Antibody Fv design review: tubulin-specific chaperone A

The starting design is an antibody Fv modelled against tubulin-specific chaperone A from Endocarpon pusillum, possibly a single domain of that protein. It sits across two acidic helical stretches and the loop between them. All structures and outcomes here are computer predictions, and no binding has been measured.

Target: MEDLQELYATAKDEFEMAAEETEKKTVYAPEDREAAREALKLLKDTYEKSLKLSSPQIAEEIRGRVSQRIRELDNANTALEESAMEG

Starting design: VH: QVQLVQSGGGVVQPRRSLRLSCAASGFTLNSYYMHWVRQAPGKGLEWVAVIGRSRGNTYYADSVKGRFTVSRDNSKNTLYLQMNSLRAEDTSVYYCARLLLAAQFRLGGGKDGNTWGQGTLVTVSS VL: QPVLTQPPSASGSPGQRVTISCSGSSSNIGRGDVNWYQQLPGTAPKLLIYSNNKRQSGVPDRFSGSKSGTSASLAISGLQSEDEAVYYCAAQDTNPSQPFVFGGGTKLTVL

A model of the two together, with the target as the first chain:
């Protein structure tokens, strides 16, 4: 559970950095968006692994605490990538 | 303890080459944007180059583009600046630096977020 | 020619307040944050102010920064002799040939 919390914090920080750099049109924006995608992938892979390796009771606790936040971050990353293609 | 230690400077004739080294400790070099900045004697700071994080995209000032190459060796946690076709106007103290600005402070680094090496003098003289 | 414009010099007496201006454009200060660096003679620069107005750890509160539009300002109140240094503003820029830009530097003299 704490590993997922740290991975989420990292993925959120990477996303927010990429979003700001994309809005500001800096040279860092493409690489920062890739880093945000990679952090999100690690979070999602770790989340799925944790569900599979946990008891049903623990897996339901993990799903209840984390799934919506991951989904929201995933949607935000997709929107950011789409906005970068338009600009 | 975050630290950047530089080496490789010296006196060199025009049109020759030099490679500067910048060894990092206390952080993983390819987790941050790393810069080269130079300062001619008695003059201000001039940005030279940047290398990206794990992907390593590079950007150069027009004054050095095509002549200078920034690179790194992640196994040695060391940043390099290869300077070819040196000119008298390249005479400067060269700094490597971890320069965080704006959103980049989210990468961490706290009180050591902006760290400069000690500087290496390069003199290009006939 | 530096991308960001600073006065080449500034001066003040101990205890006074001095300000150092930094003028940029919509491609740098106008869309991003400003850092300020202090360079003492014979040393590497060090970060003084980041994110326009935040002090780096260990920097006295008599140093302050501000930003408005495409310009930024560093203010030093209660001026002390050890404040004698060169001060540089810096910002990101959208120009890929200069994605990090400095001002020309302001040499502060304490009289």

Numbering runs sequentially along each chain rather than following an antibody scheme. Binder residues always carry VH or VL, and all others belong to the target.

In CDR-H1, VH Tyr33 lies against Tyr28 and Asp32. CDR-H2 surrounds Glu31 with backbone hydrogen bonds, while its arginines pair with Glu14, Asp32 and Glu34. CDR-H3 covers Met17 and reaches Asp13 and Glu16. VL mainly meets the stretch from Lys24 to Tyr28.

Variant 1. The changes are histidine in place of VH Tyr33, which packs on and hydrogen-bonds to Tyr28 and Asp32, and serine in place of VL Arg31, which rests on Lys24. The variant ranks lower than the starting design. Histidine still touches Tyr28 and bonds to Asp32 but misses the Tyr28 backbone, and serine hardly reaches Lys24. Three CDR-H2 backbone bonds to Glu31 also disappear, which may contribute.

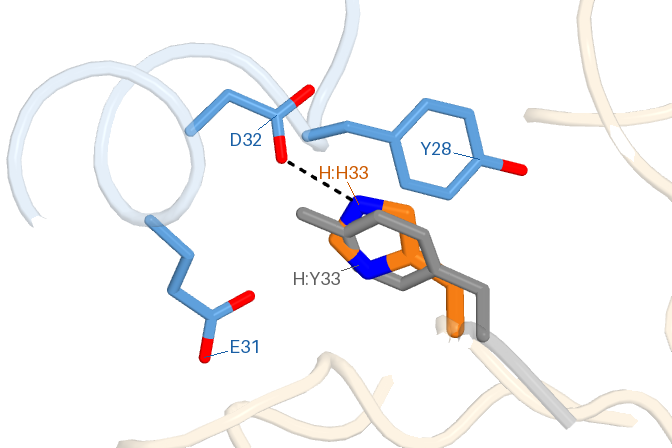
Histidine in place of VH Tyr33 beside Tyr28, Glu31 and Asp32, with the old side chain gray, the new one orange and the target blue. In every panel, a dashed line is a polar contact in that particular model; the text follows the consensus of the predictions, so the two can differ.

Variant 2. Serine in place of VL Arg31, the neighbor of Lys24, comes with glutamate in place of VL Asp33, which lies near the like-charged Glu20. The ranking is essentially unchanged, so the starting design stays. Serine only grazes Lys24, and glutamate keeps a negative charge by Glu20. The arginine's contact appears dispensable.

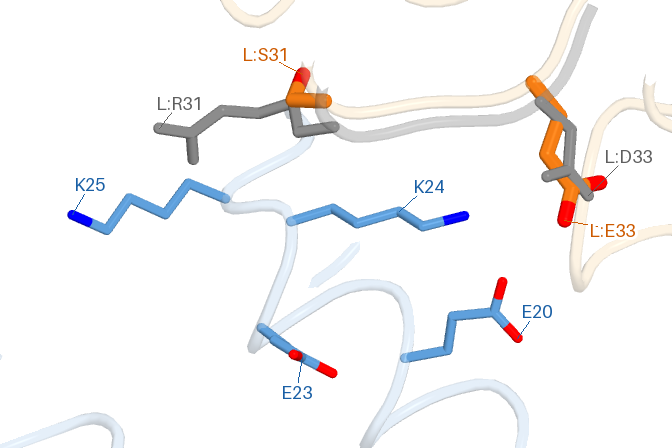
Serine in place of VL Arg31 and glutamate in place of VL Asp33, with Glu20, Glu23, Lys24 and Lys25.

Variant 3. This has proline in place of VH Tyr33, the partner of Tyr28 and Asp32, and again serine in place of VL Arg31 beside Lys24. It is predicted to bind more tightly and becomes the best design so far. Proline keeps only the packing on Tyr28, which VH Gln104 now also touches. Since variant 1 shares the serine, proline is preferred to histidine here. The contacts do not explain the gain, as several hydrogen bonds are lost.

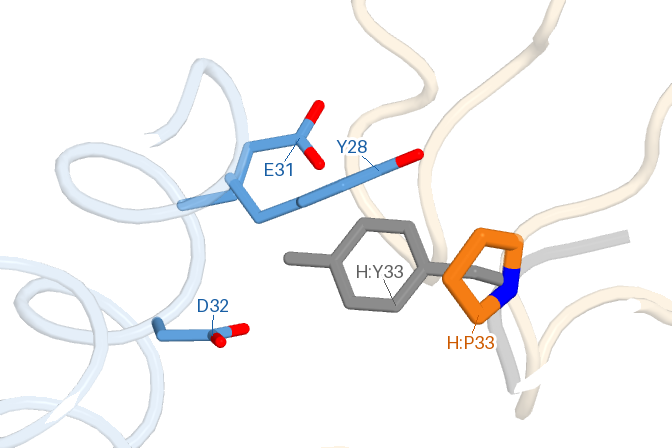
Proline in place of VH Tyr33, with Tyr28, Glu31 and Asp32.

Variant 4. CDR-H3 takes phenylalanine in place of VH Leu99, which has no stable target contact, and serine in place of VH Ala103, which packs on Met17 and Glu20. The predicted effect is negative. Serine keeps that packing and adds a hydrogen bond to Glu21, while phenylalanine stays off the target. The cost could lie in fitting the ring within the antibody or in burying a hydroxyl beside Met17.

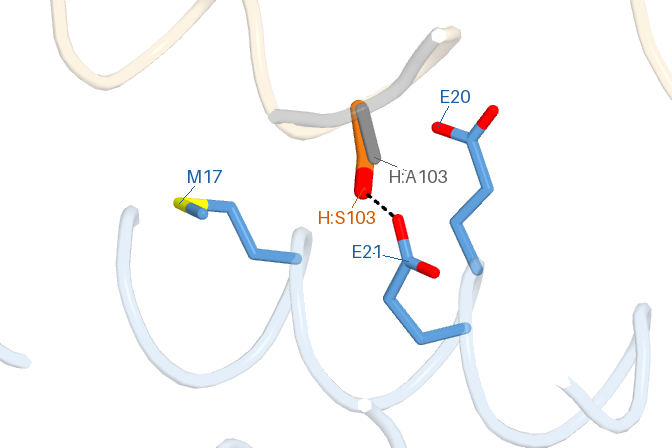
Serine in place of VH Ala103, with Met17, Glu20 and Glu21.

Variant 5. Histidine appears twice: in place of VH Asn57, which bonds to Glu31 through both backbone and side chain, and in place of VH Leu107, which lies on Met17. The pair ranks lower. VH His57 loses the side-chain bond, and VH His107 scarcely meets Met17. VH Arg106 also leaves that methionine, so reduced cover there is a possible cause, although VH Arg53 moves onto it.

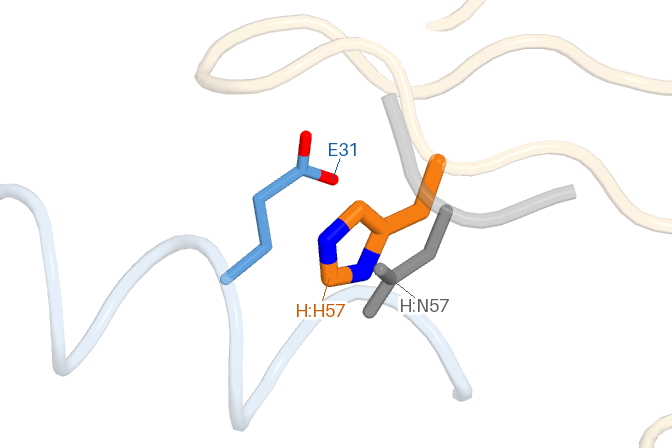
Histidine in place of VH Asn57, with Glu31.

Variant 6. Tyrosine returns in place of VH Pro33, which sits on Tyr28, together with proline in place of VL Gly32, which just brushes Lys24. This variant is predicted to bind more weakly. Tyrosine recovers its bonds to the Tyr28 backbone and Asp32, but VH Tyr59 loses one to the Val27 backbone. The new proline gains no contact and may strain CDR-L1, though the two changes cannot be separated.

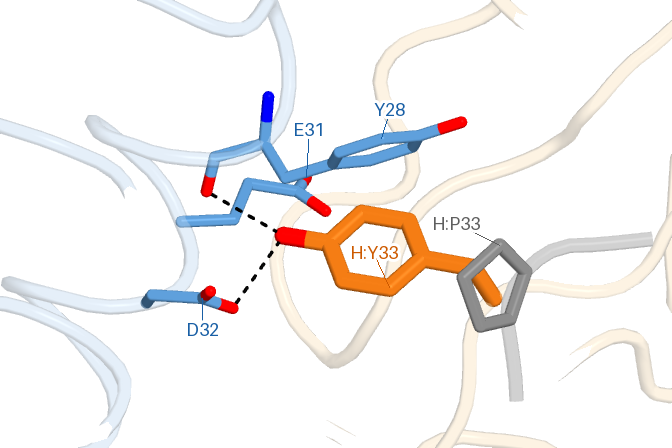
Tyrosine in place of VH Pro33, with Tyr28, Glu31 and Asp32.

Variant 7. The changes are glutamate in place of VH Gly52 and valine in place of VL Pro96, residues that only skim Glu31 and Val27, respectively. Together they have a negative predicted effect. Valine packs on Val27, and glutamate presses against Tyr28 and Glu31 while VH Pro33 loses Tyr28. Crowding and repulsion between the two carboxylates are plausible reasons.

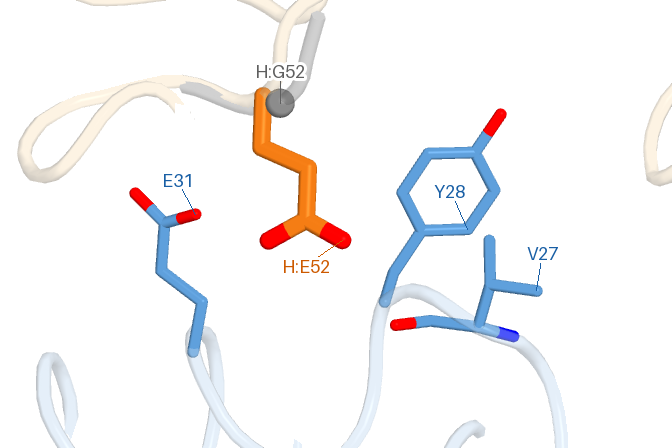
Glutamate in place of VH Gly52, with Val27, Tyr28 and Glu31.

Variant 8. CDR-H2 receives lysine in place of VH Gly56, which lightly touches Glu31, and glutamine in place of VH Asn57, which hydrogen-bonds to it. The result ranks lower. Lysine finds no lasting partner, glutamine packs on Glu31 without bonding, and VH Arg55 loses its salt bridge to Glu34. The loop probably shifts, and the added positive charge goes unused.

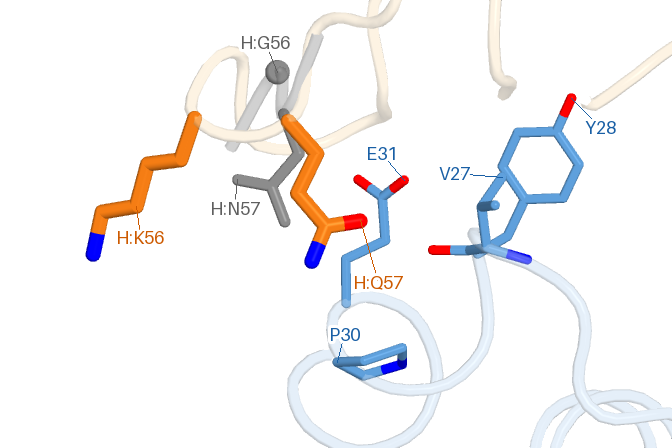
Lysine in place of VH Gly56 and glutamine in place of VH Asn57, with Val27, Tyr28, Pro30 and Glu31.

Variant 9. Phenylalanine in place of VH Pro33, on Tyr28, is combined with asparagine in place of VH Gly52, at the edge of Glu31. The predicted effect is strongly negative, and no reliable pose emerges from which to read contacts. Both substitutions tried at VH Gly52 occur in lower-ranked variants, suggesting little room for a side chain, but neither is tested alone.

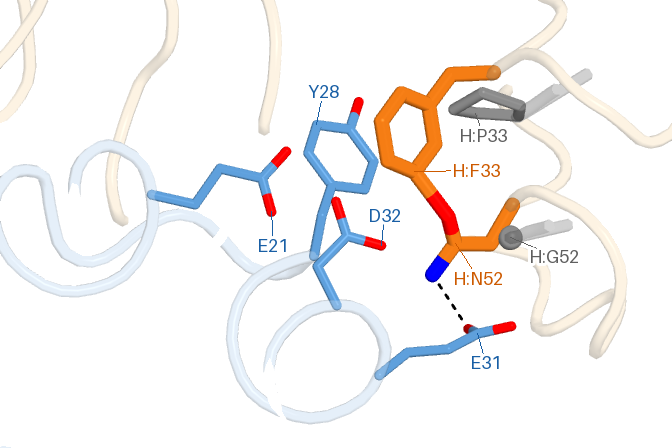
Phenylalanine in place of VH Pro33 and asparagine in place of VH Gly52, with Glu21, Tyr28, Glu31 and Asp32.

Variant 10. Here there is leucine in place of VH Asn57, a hydrogen-bond partner of Glu31, and asparagine in place of VL Thr94, which packs on Lys25. The predicted effect is neutral, and neither change is kept. Leucine retains the backbone bond and packing at Glu31, while asparagine only brushes Lys24 and Lys25. The side-chain bond of VH Asn57 therefore seems expendable.

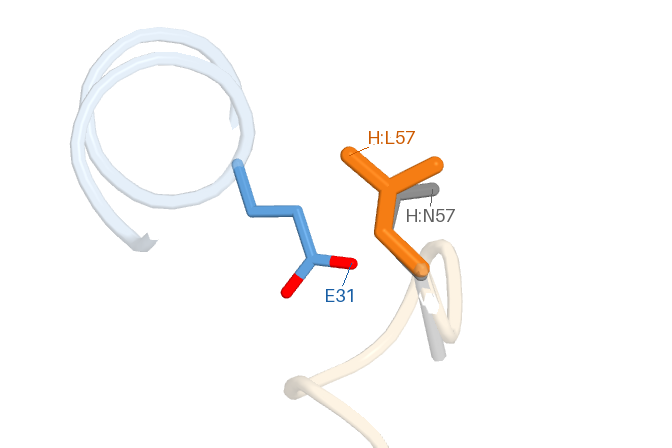
Leucine in place of VH Asn57, with Glu31.

Variant 11. This variant has tryptophan in place of both VH His35 and VL Ser31, which make only faint contact with Tyr28 and Lys24, respectively. It ranks far lower, and the model cannot place the Fv with confidence. Either bulky ring might obstruct the fit, but without a dependable pose that remains conjecture.

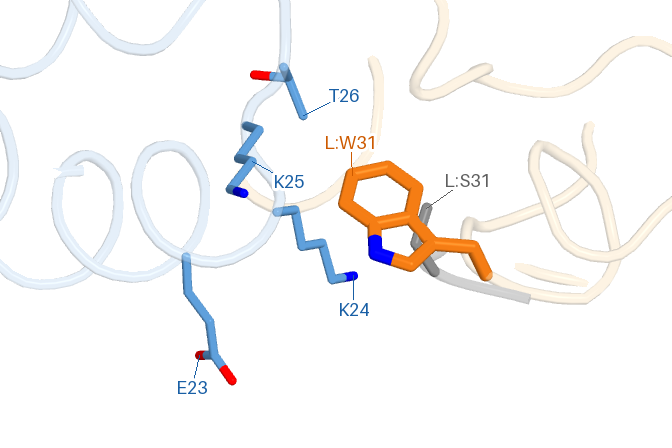
Tryptophan in place of VL Ser31, with Glu23, Lys24, Lys25 and Thr26.

Variant 12. Phenylalanine in place of VH Val50, which grazes Tyr28, accompanies asparagine in place of VH Arg106, which forms salt bridges with Asp13 and Glu16 and packs on Met17. Binding is predicted to be weaker. Phenylalanine packs on Val27 and Tyr28, but asparagine keeps only a glancing contact with Glu20. The lost charge pairs may outweigh the added packing.

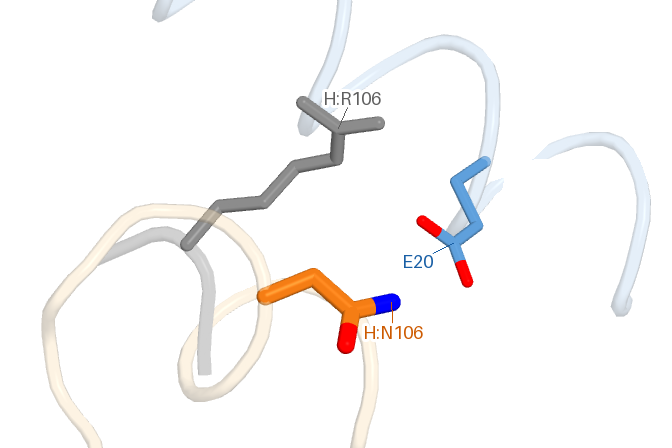
Asparagine in place of VH Arg106 near Glu20, with the old binder laid onto the new pose.

Variant 13. The changes are aspartate in place of VH Ala103, against Met17 and Glu20, and glutamine in place of VH Arg106, the partner of Asp13 and Glu16. This too ranks lower. Aspartate leaves Met17 and sits against the like-charged Glu20, and glutamine holds no steady contact. Making CDR-H3 more negative probably suits this acidic helix poorly.

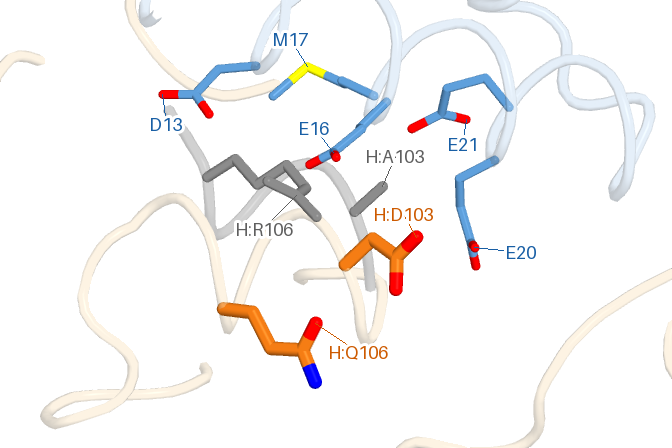
Aspartate in place of VH Ala103 and glutamine in place of VH Arg106, with Asp13, Glu16, Met17, Glu20 and Glu21.

Variant 14. Glutamine in place of VH Arg53, which forms salt bridges with Glu14 and Asp32, is paired with methionine in place of VL Gln92, which skims Glu21, Thr26 and Tyr28. The variant is predicted to bind much more weakly and has no trustworthy pose. The arginine links both helical stretches, making its removal the likelier cause, although the methionine may contribute.

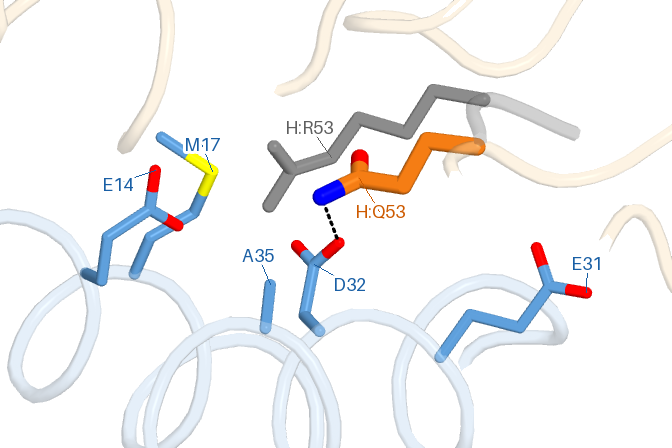
Glutamine in place of VH Arg53, with Glu14, Met17, Glu31, Asp32 and Ala35.

Variant 15. This has phenylalanine in place of VH His35, at the fringe of Tyr28, and asparagine in place of VH Arg55, which packs on Glu34 and forms a salt bridge with it. The predicted effect is negative. Phenylalanine gains packing on Tyr28, but asparagine falls out of contact and VH Tyr59 loses its bond to Val27. Leaving Glu34 uncovered may be part of the cost.

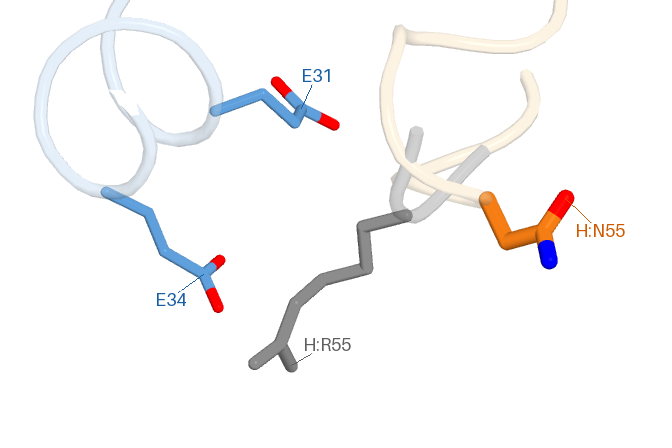
Asparagine in place of VH Arg55, with Glu31 and Glu34.

Variant 16. CDR-H2 takes glycine in place of VH Arg55, the partner of Glu34, and serine in place of VH Gly56, which just touches Glu31. The variant ranks lower. Glycine barely reaches Glu31, serine has no consistent contact, and the VH Tyr59 bond to Val27 again goes. As in variant 15, the residue at VH 55 may be too short to engage the helix.

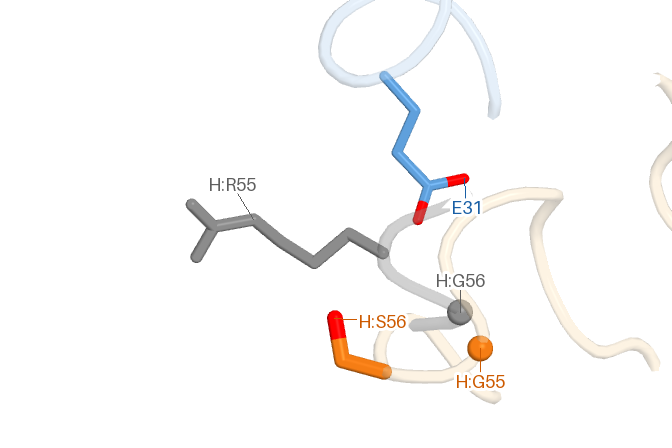
Glycine in place of VH Arg55 and serine in place of VH Gly56 near Glu31, with the old binder laid onto the new pose.

Variant 17. Histidine is tried in place of VH Arg55, on Glu34, and in place of VL Phe100, which has no stable target contact. The predicted effect is positive, and both changes enter the best design so far. VH His55 packs on Glu31 and Glu34, bonds to Glu31 through its backbone, and hydrogen-bonds to Glu38. Reach and hydrogen bonding may thus matter more here than a full positive charge. VL His100 stays off the target, but an indirect contribution is possible.

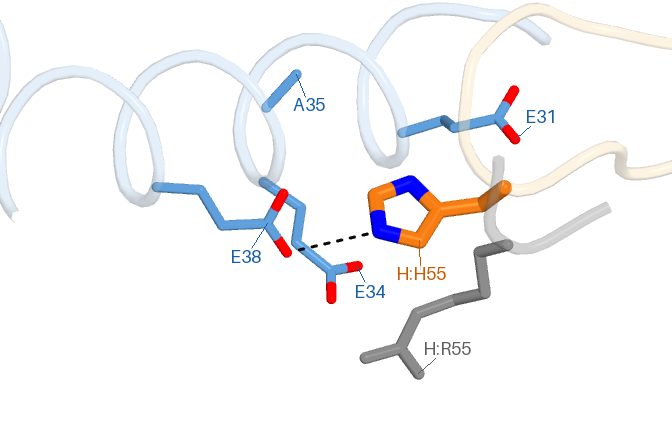
Histidine in place of VH Arg55, with Glu31, Glu34, Ala35 and Glu38.

Variant 18. The changes are tyrosine in place of VH Pro33, on Tyr28, and arginine in place of VH Leu107, which by now packs on Asp13. The variant is predicted to bind more tightly, and both are kept. Tyrosine regains its bonds to the Tyr28 backbone and Asp32, and arginine adds a salt bridge to Asp13, although VH Arg106 loses Glu16. The new charge pair is a plausible source of the gain. Tyrosine also appears in the lower-ranked variant 6, so its own share is uncertain.

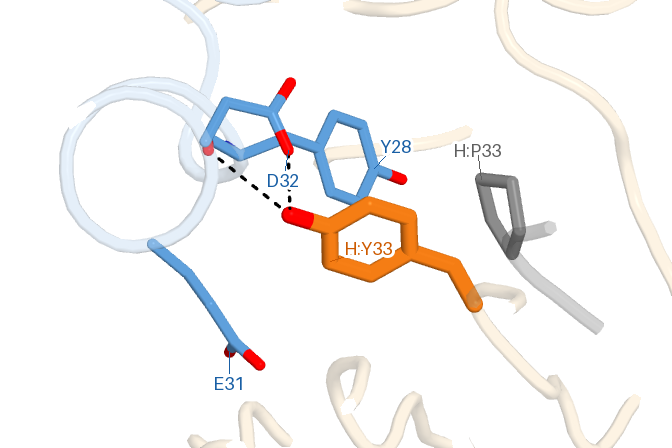
Tyrosine in place of VH Pro33, with Tyr28, Glu31 and Asp32.

Variant 18 is the best design overall. It ranks far higher than the start and has a confidently predicted interface. The net changes are VH His55, VH Arg107, VL Ser31 and VL His100, with VH Tyr33 restored.

Final design: VH: QVQLVQSGGGVVQPRRSLRLSCAASGFTLNSYYMHWVRQAPGKGLEWVAVIGRSHGNTYYADSVKGRFTVSRDNSKNTLYLQMNSLRAEDTSVYYCARLLLAAQFRRGGGKDGNTWGQGTLVTVSS VL: QPVLTQPPSASGSPGQRVTISCSGSSSNIGSGDVNWYQQLPGTAPKLLIYSNNKRQSGVPDRFSGSKSGTSASLAISGLQSEDEAVYYCAAQDTNPSQPHVFGGGTKLTVL

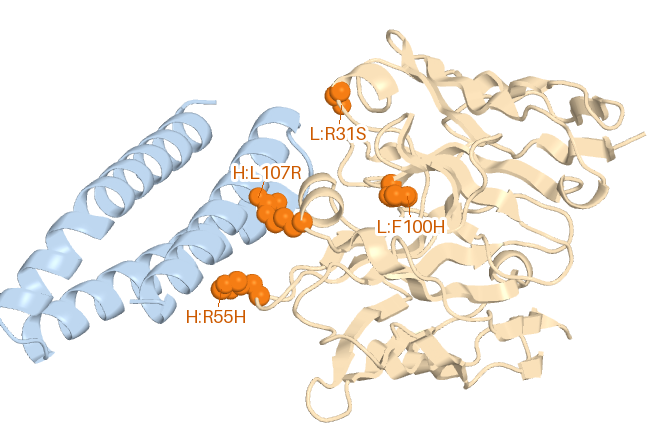
The final complex, with the target pale blue, the binder pale orange and side chains that differ from the start as orange spheres.

For this target, the predictions favor positive side chains that reach specific carboxylates: VH Arg53 between Glu14 and Asp32, VH Arg107 at Asp13, and VH Arg106, finally paired with Glu20. They favor a CDR-H2 backbone that can bond to Glu31, with glycines at VH 52 and 56 and a far-reaching polar residue such as histidine at VH 55. Tyr28 takes packing from tyrosine or proline at VH 33, Val27 from VH Tyr59 and VL Pro99, and Met17 from VH Leu101, VH Ala103 and VH Gln104. VH 57 appears to accept leucine, and VL 31 can be small.

Although the evidence comes from paired changes, the predictions argue against new acidic residues beside Glu20 or Glu31, short replacements at VH 55, removing VH Arg53 or VH Arg106, and adding bulky rings at VH 35, 50 or 99. Extra packing on Tyr28 does not by itself ensure a higher rank.